# Changing a helical minibinder against bacterial IF-1

The starting design was a 67-residue minibinder of three helices, which laid its second and third helices across strands and loops of bacterial translation initiation factor IF-1. Every structure and every verdict on binding here came from computation, with no experimental measurement behind it.

Target sequence: MAYKPKSKPYKSNKKKSNKAPESNISKTPQTEPTASDQPEGFSVNKKGFIELEGQVLELLPNATFKVELENGHEILAHLSGRMRMHKIRLLPFDKVKIEMSPYDTTKGRITYRY

Starting binder sequence: SVYMLLRRARELLRELVEVRGEEEEVKSHISIVEIMERRVTPKNAYEIEYVLEKIIEHLERMLEEAQ

In silico complex, binder last:
């Protein structure tokens, strides 16, 4: 399991979250394509719900959280059942994925912690 | 087009503010539409249009109920 092969170091310096492009080329002087040029901060899932990124601002009772969206708007969100079953704990400033219905955008469900 | 839907949504939200004021539900939809407008690309336009149609439908109902 752990011994095979060692590892040959590839390029190990700038590891941030998960990209490793050779971005120091001048052809993309600023658009840092961190492995994806997608707007990962917004999508729609198969249920027709909106998925957004947010950041935890405050912990509230009953596994509820105040979360700030990218434009500064705050919503109330609760942990998904799966996250509760896995006993996920969130802290202020954690980045999270929020699922919300287009019919009720005042609240959301936290489905993932980055 | 996604930009026509964005414009329609903003028009409805403006009317809702006039009729109902800046209630939490109205403010939250304004915020989500703003985020969608900032994130739209040719790649995700169809997904955003789908959601905007649902939002517009909901906003139209809210406006009808307020009048």

Helix 2 ran from target T105 and T106, met by binder S28 and H29, to target E70, which formed salt bridges with binder R38 and R39. Along the way, binder I32 lay against target M100 and T105, I35 against target L69, E70 and N71, and M36 against target F42. Helix 3 covered target F42, V44, G48 and I50 with its early turns and reached target P102 and Y103 further on.

## K43V

The first mutant, K43V, came out level with the starting design in the prediction. Binder position 43 sat in the loop between helices 2 and 3, where neither lysine nor valine kept up a contact with the target. The change was not kept.

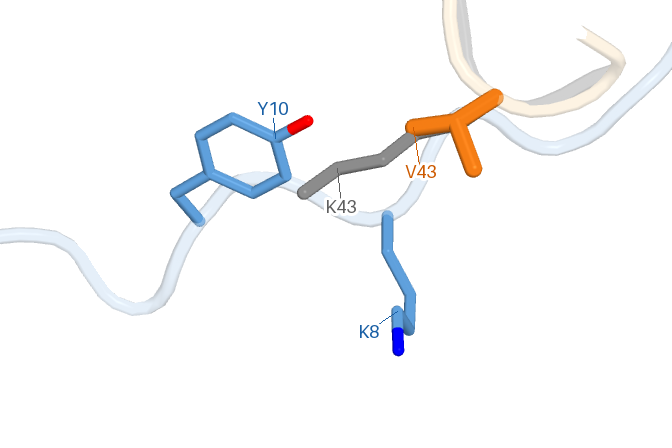
K43V near target K8 and Y10, with the old binder laid onto the new pose, the old side chain in gray, the new one in orange and target residues in blue. Each close-up shows one of several predicted models, with close polar atoms joined by dashes; only those that persist from model to model count as bonds in the text.

## I35M

I35M fell far behind the starting design in the prediction. From the middle of helix 2, methionine touched the same target residues as isoleucine had: L69, E70 and N71. Elsewhere, binder H29 lost its hydrogen bonds to target T105 and the P102 backbone, though its own backbone still bonded to T105, and binder E34 lost its bond to target N71. New contacts from binder S28 to target H73 and binder R39 to target E40 did not compensate. The longer, more flexible side chain may have seated the helix differently, and isoleucine stayed.

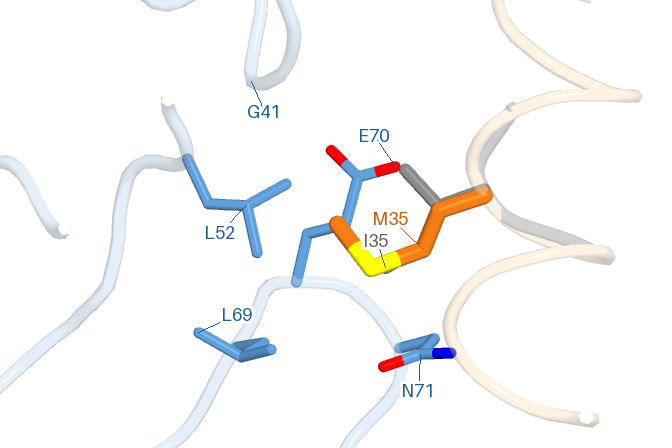
I35M among target G41, L52, L69, E70 and N71, with the old binder laid onto the new pose.

## K43H

With K43H, the prediction was essentially unchanged. Histidine found no lasting partner on the target from this binder loop, just as lysine and valine had found none, and the starting design remained the best design so far.

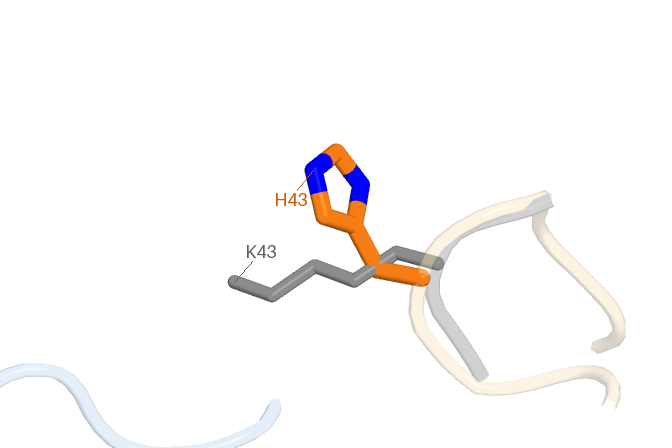
K43H, with the old binder laid onto the new pose and no target residue near enough to draw.

## K27R/R39Y

The double mutant K27R/R39Y came out ahead of the starting design in the prediction. Both changes were on helix 2. At binder position 27, arginine only grazed target H73, as lysine had. At position 39, arginine had leaned on target F42 and formed a salt bridge with E70, whereas tyrosine lay against target G41, F42 and E70 and hydrogen-bonded to E70. Binder H29 lost its bond to the target P102 backbone.

Tyrosine offers a flat ring that can settle against a glycine and a phenylalanine while its hydroxyl engages a carboxylate. That made R39Y the likelier source of the gain, although neither change was made alone. Both were carried forward.

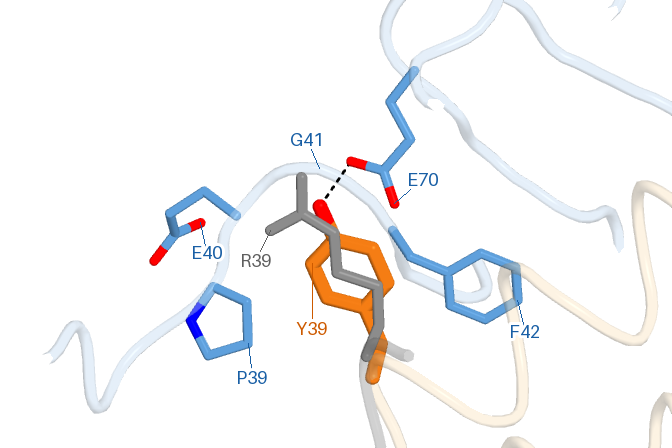
R39Y with target P39, E40, G41, F42 and E70.

## Y39L

Y39L put the binder far behind the new best design so far in the prediction. Leucine still reached target F42, but the contacts with G41 and E70 were gone, including the hydrogen bond. A hydrophobic contact with F42 alone was apparently too little at this site, and tyrosine was retained.

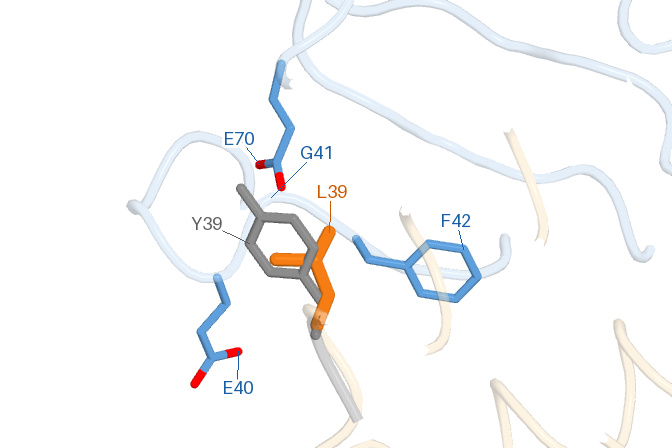
Y39L beside target E40, G41, F42 and E70, with the old binder laid onto the new pose.

## E34D/Y39I

E34D/Y39I also finished far behind in the prediction and was dropped. Isoleucine at binder position 39, like leucine, touched only target F42. Aspartate at position 34, a methylene shorter than glutamate, merely brushed target N71 where there had been a hydrogen bond. Along the helix, binder I35 left target E70, binder E24 replaced E25 against target T106, and binder S28 and H29 gained hydrogen bonds to target H73 and the P102 backbone, respectively. Given Y39L, losing the tyrosine could have been enough to explain the result, but the share due to E34D could not be separated.

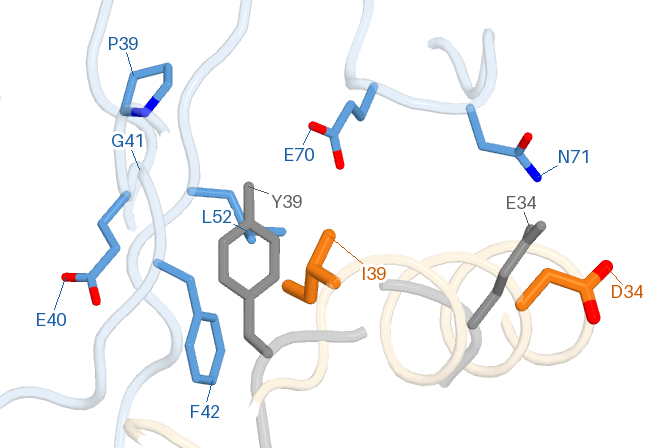
E34D and Y39I with target P39, E40, G41, F42, L52, E70 and N71.

## M36V

M36V came out behind the best design so far in the prediction. Both side chains touched target F42 from helix 2, so no lost partner explained the difference. The short, branched valine may have covered the ring less well, and it is also a poorer helix former. Methionine stayed.

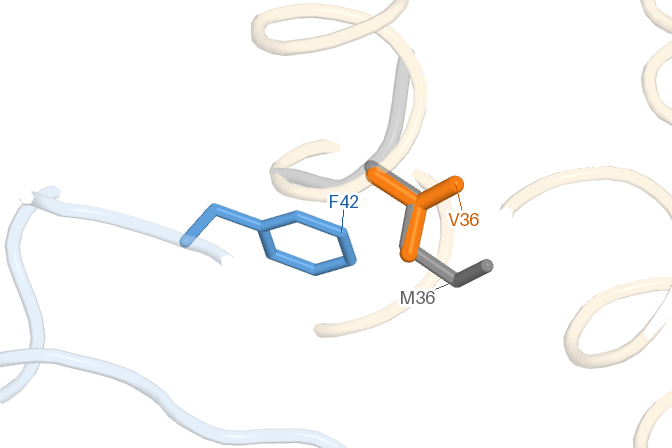
M36V against target F42, with the old binder laid onto the new pose.

## E47A

E47A neither gained nor lost ground in the prediction. Early in helix 3, alanine rested against target V44 just as glutamate had, which suggested that this contact did not need the carboxylate. The change was not adopted.

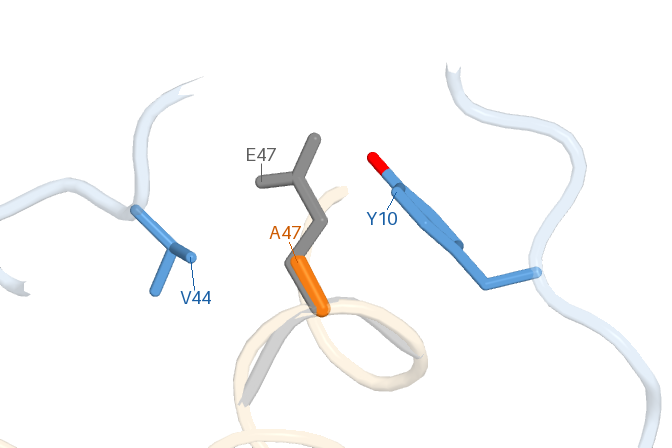
E47A with target Y10 and V44, the old binder laid onto the new pose.

## S31A

S31A moved ahead of the best design so far in the prediction. On helix 2, serine had touched target H73 and hydrogen-bonded to target N71 through both its side chain and its backbone. Alanine kept the backbone bond and the H73 contact. Nearby, binder S28 came against target H73 and gave up a bond to the T105 backbone.

The hydroxyl was therefore dispensable in the model. A hydrogen bond at a surface competes with water and may be worth little, whereas alanine favors a helix and offers a small nonpolar face to the histidine. S31A joined K27R/R39Y.

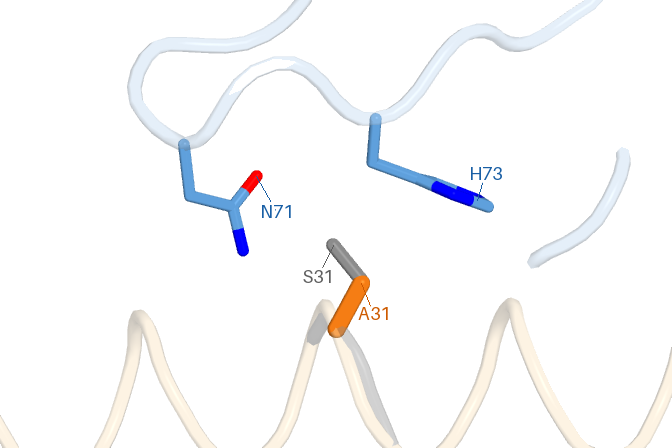
S31A with target N71 and H73.

## A31N

A31N landed behind the alanine design in the prediction. Asparagine restored a side-chain hydrogen bond to target N71 and kept both the backbone bond and the H73 contact, while binder S28 lost touch with target H73. Serine and asparagine had now both bonded to N71 and both trailed alanine, so small size and helix preference seemed to matter more than that bond. Alanine was kept.

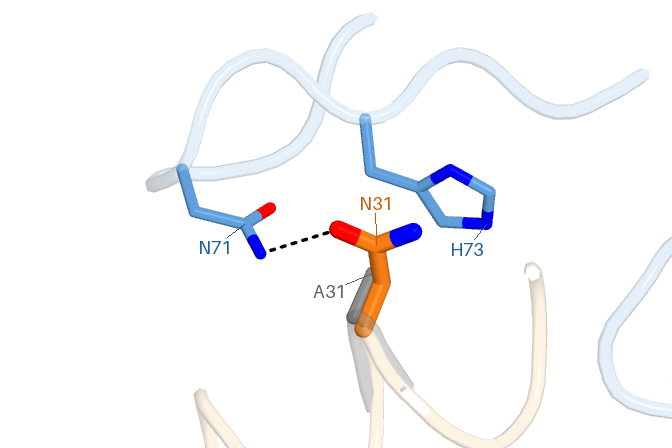
A31N with target N71 and H73.

## A31T/I35Y

Together, A31T/I35Y came out far behind in the prediction. Threonine at binder position 31 still touched target H73 but lost the backbone bond to N71. Tyrosine at position 35 left N71, spread across target P39, F42, L52, L69 and E70, and bonded to the E70 backbone. Binder S28, R38 and Y39 picked up contacts with target T105, P39 and Q38, respectively.

However, binder Y39 lost its contact with target G41 and its hydrogen bond to E70, and binder H29 no longer rested on target T105. The bulky ring may have gained its reach by displacing its neighbors, though threonine could also have contributed. Neither change was kept.

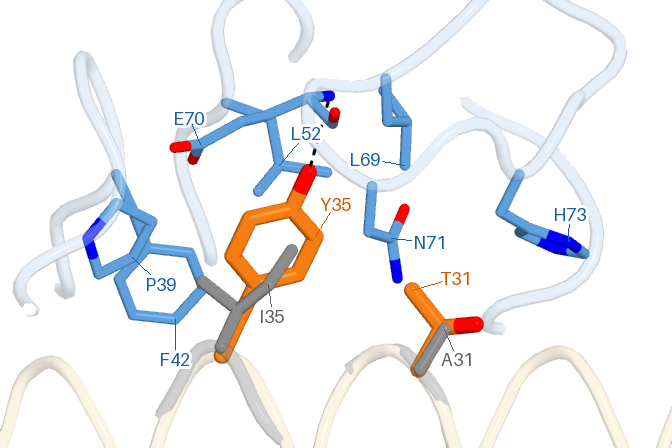
A31T and I35Y among target P39, F42, L52, L69, E70, N71 and H73, with the old binder laid onto the new pose.

## H29F

With H29F, the binder came out ahead of the best design so far in the prediction. Near the start of helix 2, histidine had lain against target T105 and bonded to it through side chain and backbone. Phenylalanine kept the packing and the backbone bond. Binder E25 drew away from target T106, and binder S28 from target H73.

No new contact accounted for the gain. Possibly a nonpolar ring was easier to bury against the threonine than an imidazole, which is costlier to strip of water. H29F was carried forward with K27R, S31A and R39Y.

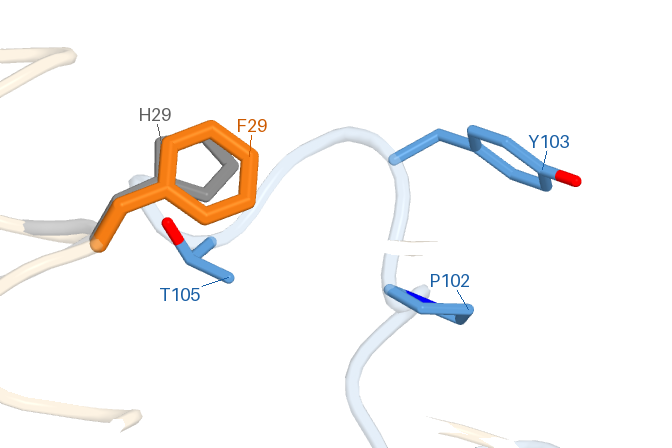
H29F with target P102, Y103 and T105.

## I35Y

On its own, I35Y dropped far behind the F29 design in the prediction. Tyrosine kept the isoleucine's partners, target L69, E70 and N71, and added F42, L52 and a hydrogen bond to the G41 backbone. Meanwhile binder E34 lost its bond to target N71, and binder Y39 no longer lay against target E70. As with methionine, a larger residue here came with losses at other positions, suggesting that the compact isoleucine let the rest of helix 2 sit well. It stayed.

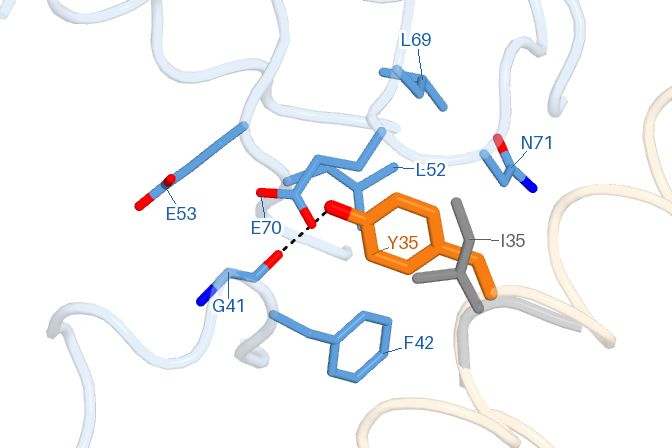
I35Y with target G41, F42, L52, E53, L69, E70 and N71.

## A45R/Y50R

A45R/Y50R ran even with the best design so far in the prediction. On helix 3, position 45 had no persistent target contact as either alanine or arginine. Binder Y50 had touched target G48, and arginine let that contact go with no evident cost to the pair. Neither change was taken up.

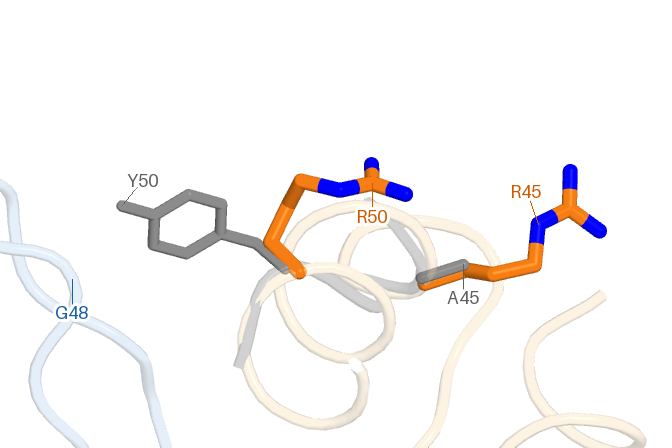
A45R and Y50R with target G48.

## E34P/M36R

E34P/M36R ended far behind in the prediction and was discarded. The mutant could not be placed reliably on the target, so its contacts could not be read. Previously, binder E34 had bonded to target N71 and M36 had lain against target F42. Proline in the middle of helix 2 would be expected to disrupt its backbone hydrogen bonding, and arginine would bring a charge to a hydrophobic contact. Either or both could have been responsible.

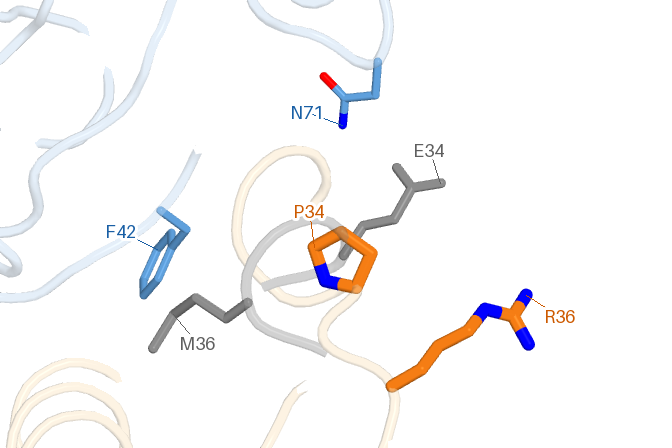
E34P and M36R near target F42 and N71, with the mutant laid onto the earlier design's pose.

## E15R

E15R left the prediction about where it was. The charge reversal lay on helix 1, where neither side chain engaged the target in any sustained way, and it was not carried forward.

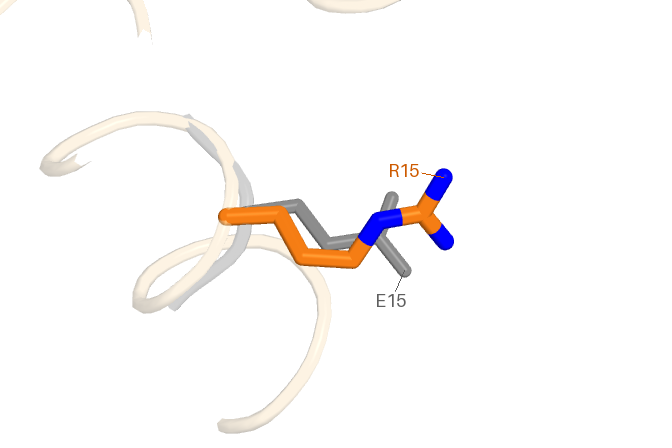
E15R, with no target residue close enough to draw.

## Y50R

Made alone, Y50R came out level with the best design so far in the prediction. The contact with target G48 again disappeared, while binder S28 regained its contact with target H73. The ring at binder position 50 thus seemed to contribute little, though with nothing gained by replacing it, it remained.

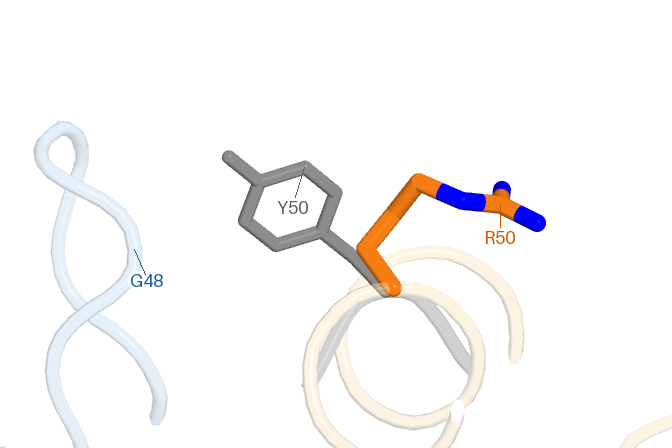
Y50R with target G48.

## E47A again

E47A, now made in the design carrying F29 and A31, once more made no real difference to the prediction. Alanine preserved the contact with target V44, as it had in the earlier background. Glutamate was left in place.

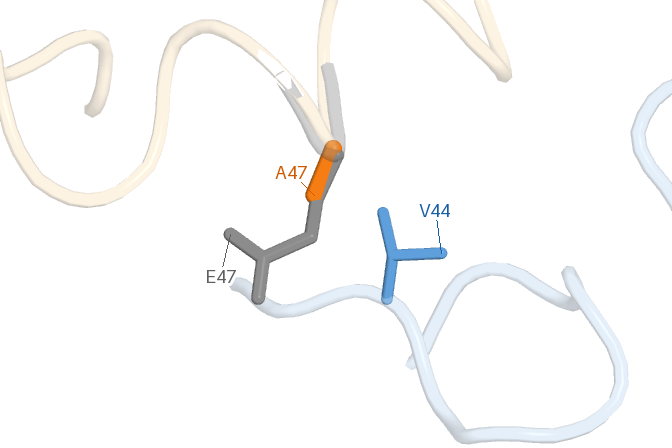
E47A with target V44.

## E49M/K54P

E49M/K54P roughly tied with the best design so far in the prediction. Binder position 49 held no regular target contact before or after, and proline at 54 touched target P102 and Y103 as lysine had. Binder Y39 gained a contact with target E40, while F29 lost its backbone bond to target T105 and H58 stopped resting on target Y103. A proline within helix 3 would ordinarily be a liability, and the contacts did not explain why it was tolerated. The pair was not kept.

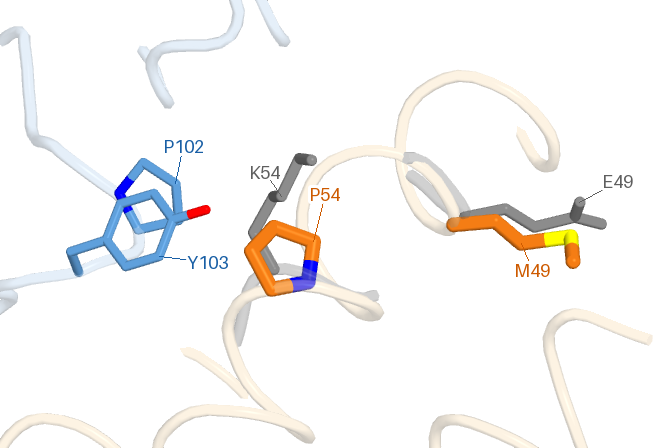
E49M and K54P with target P102 and Y103.

## The final design

The best design overall was K27R/H29F/S31A/R39Y, with all four changes on helix 2. It came out far ahead of the starting design in the prediction, and its interface was modelled with confidence.

Final binder sequence: SVYMLLRRARELLRELVEVRGEEEEVRSFIAIVEIMERYVTPKNAYEIEYVLEKIIEHLERMLEEAQ

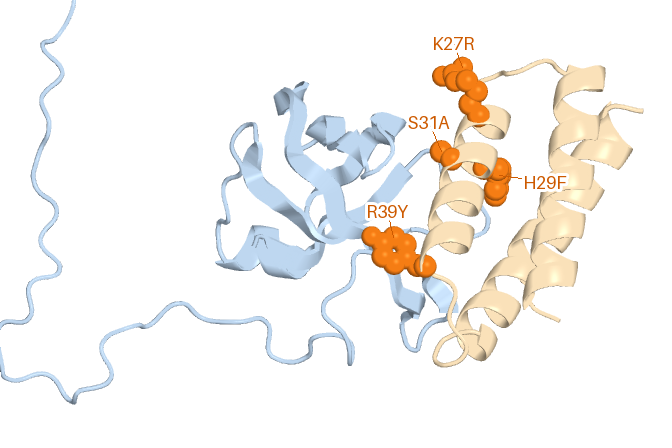
The whole final complex, with the target in pale blue, the binder in pale orange and the side chains that differ from the start as orange spheres.

## What this target wants from a binder

The predictions favored a helix 2 seated closely along the target from T105 to F42 and E70. At binder position 39 they preferred tyrosine, which covered target G41 and F42 and bonded to E70. They favored compact isoleucine at 35 against target L69, E70 and N71, and methionine over valine at 36 against target F42. Alanine at 31, beside target H73, and phenylalanine at 29, on target T105, both outdid polar residues that made side-chain hydrogen bonds.

Binder S28, I32, E34 and R38 completed that face, and I48, V51, I55 and H58 contributed from helix 3, but none was changed alone, so their individual worth remained open. Changes at binder positions 15, 43, 47 and 50 made little predicted difference.

The predictions disfavored larger side chains at 35, aliphatic replacements for the tyrosine at 39, and the combination of proline at 34 with arginine at 36. Extra contacts were a poor guide by themselves: the favored side chains fitted their own sites while leaving the binder's modelled hold around target F42, E70 and N71 largely intact.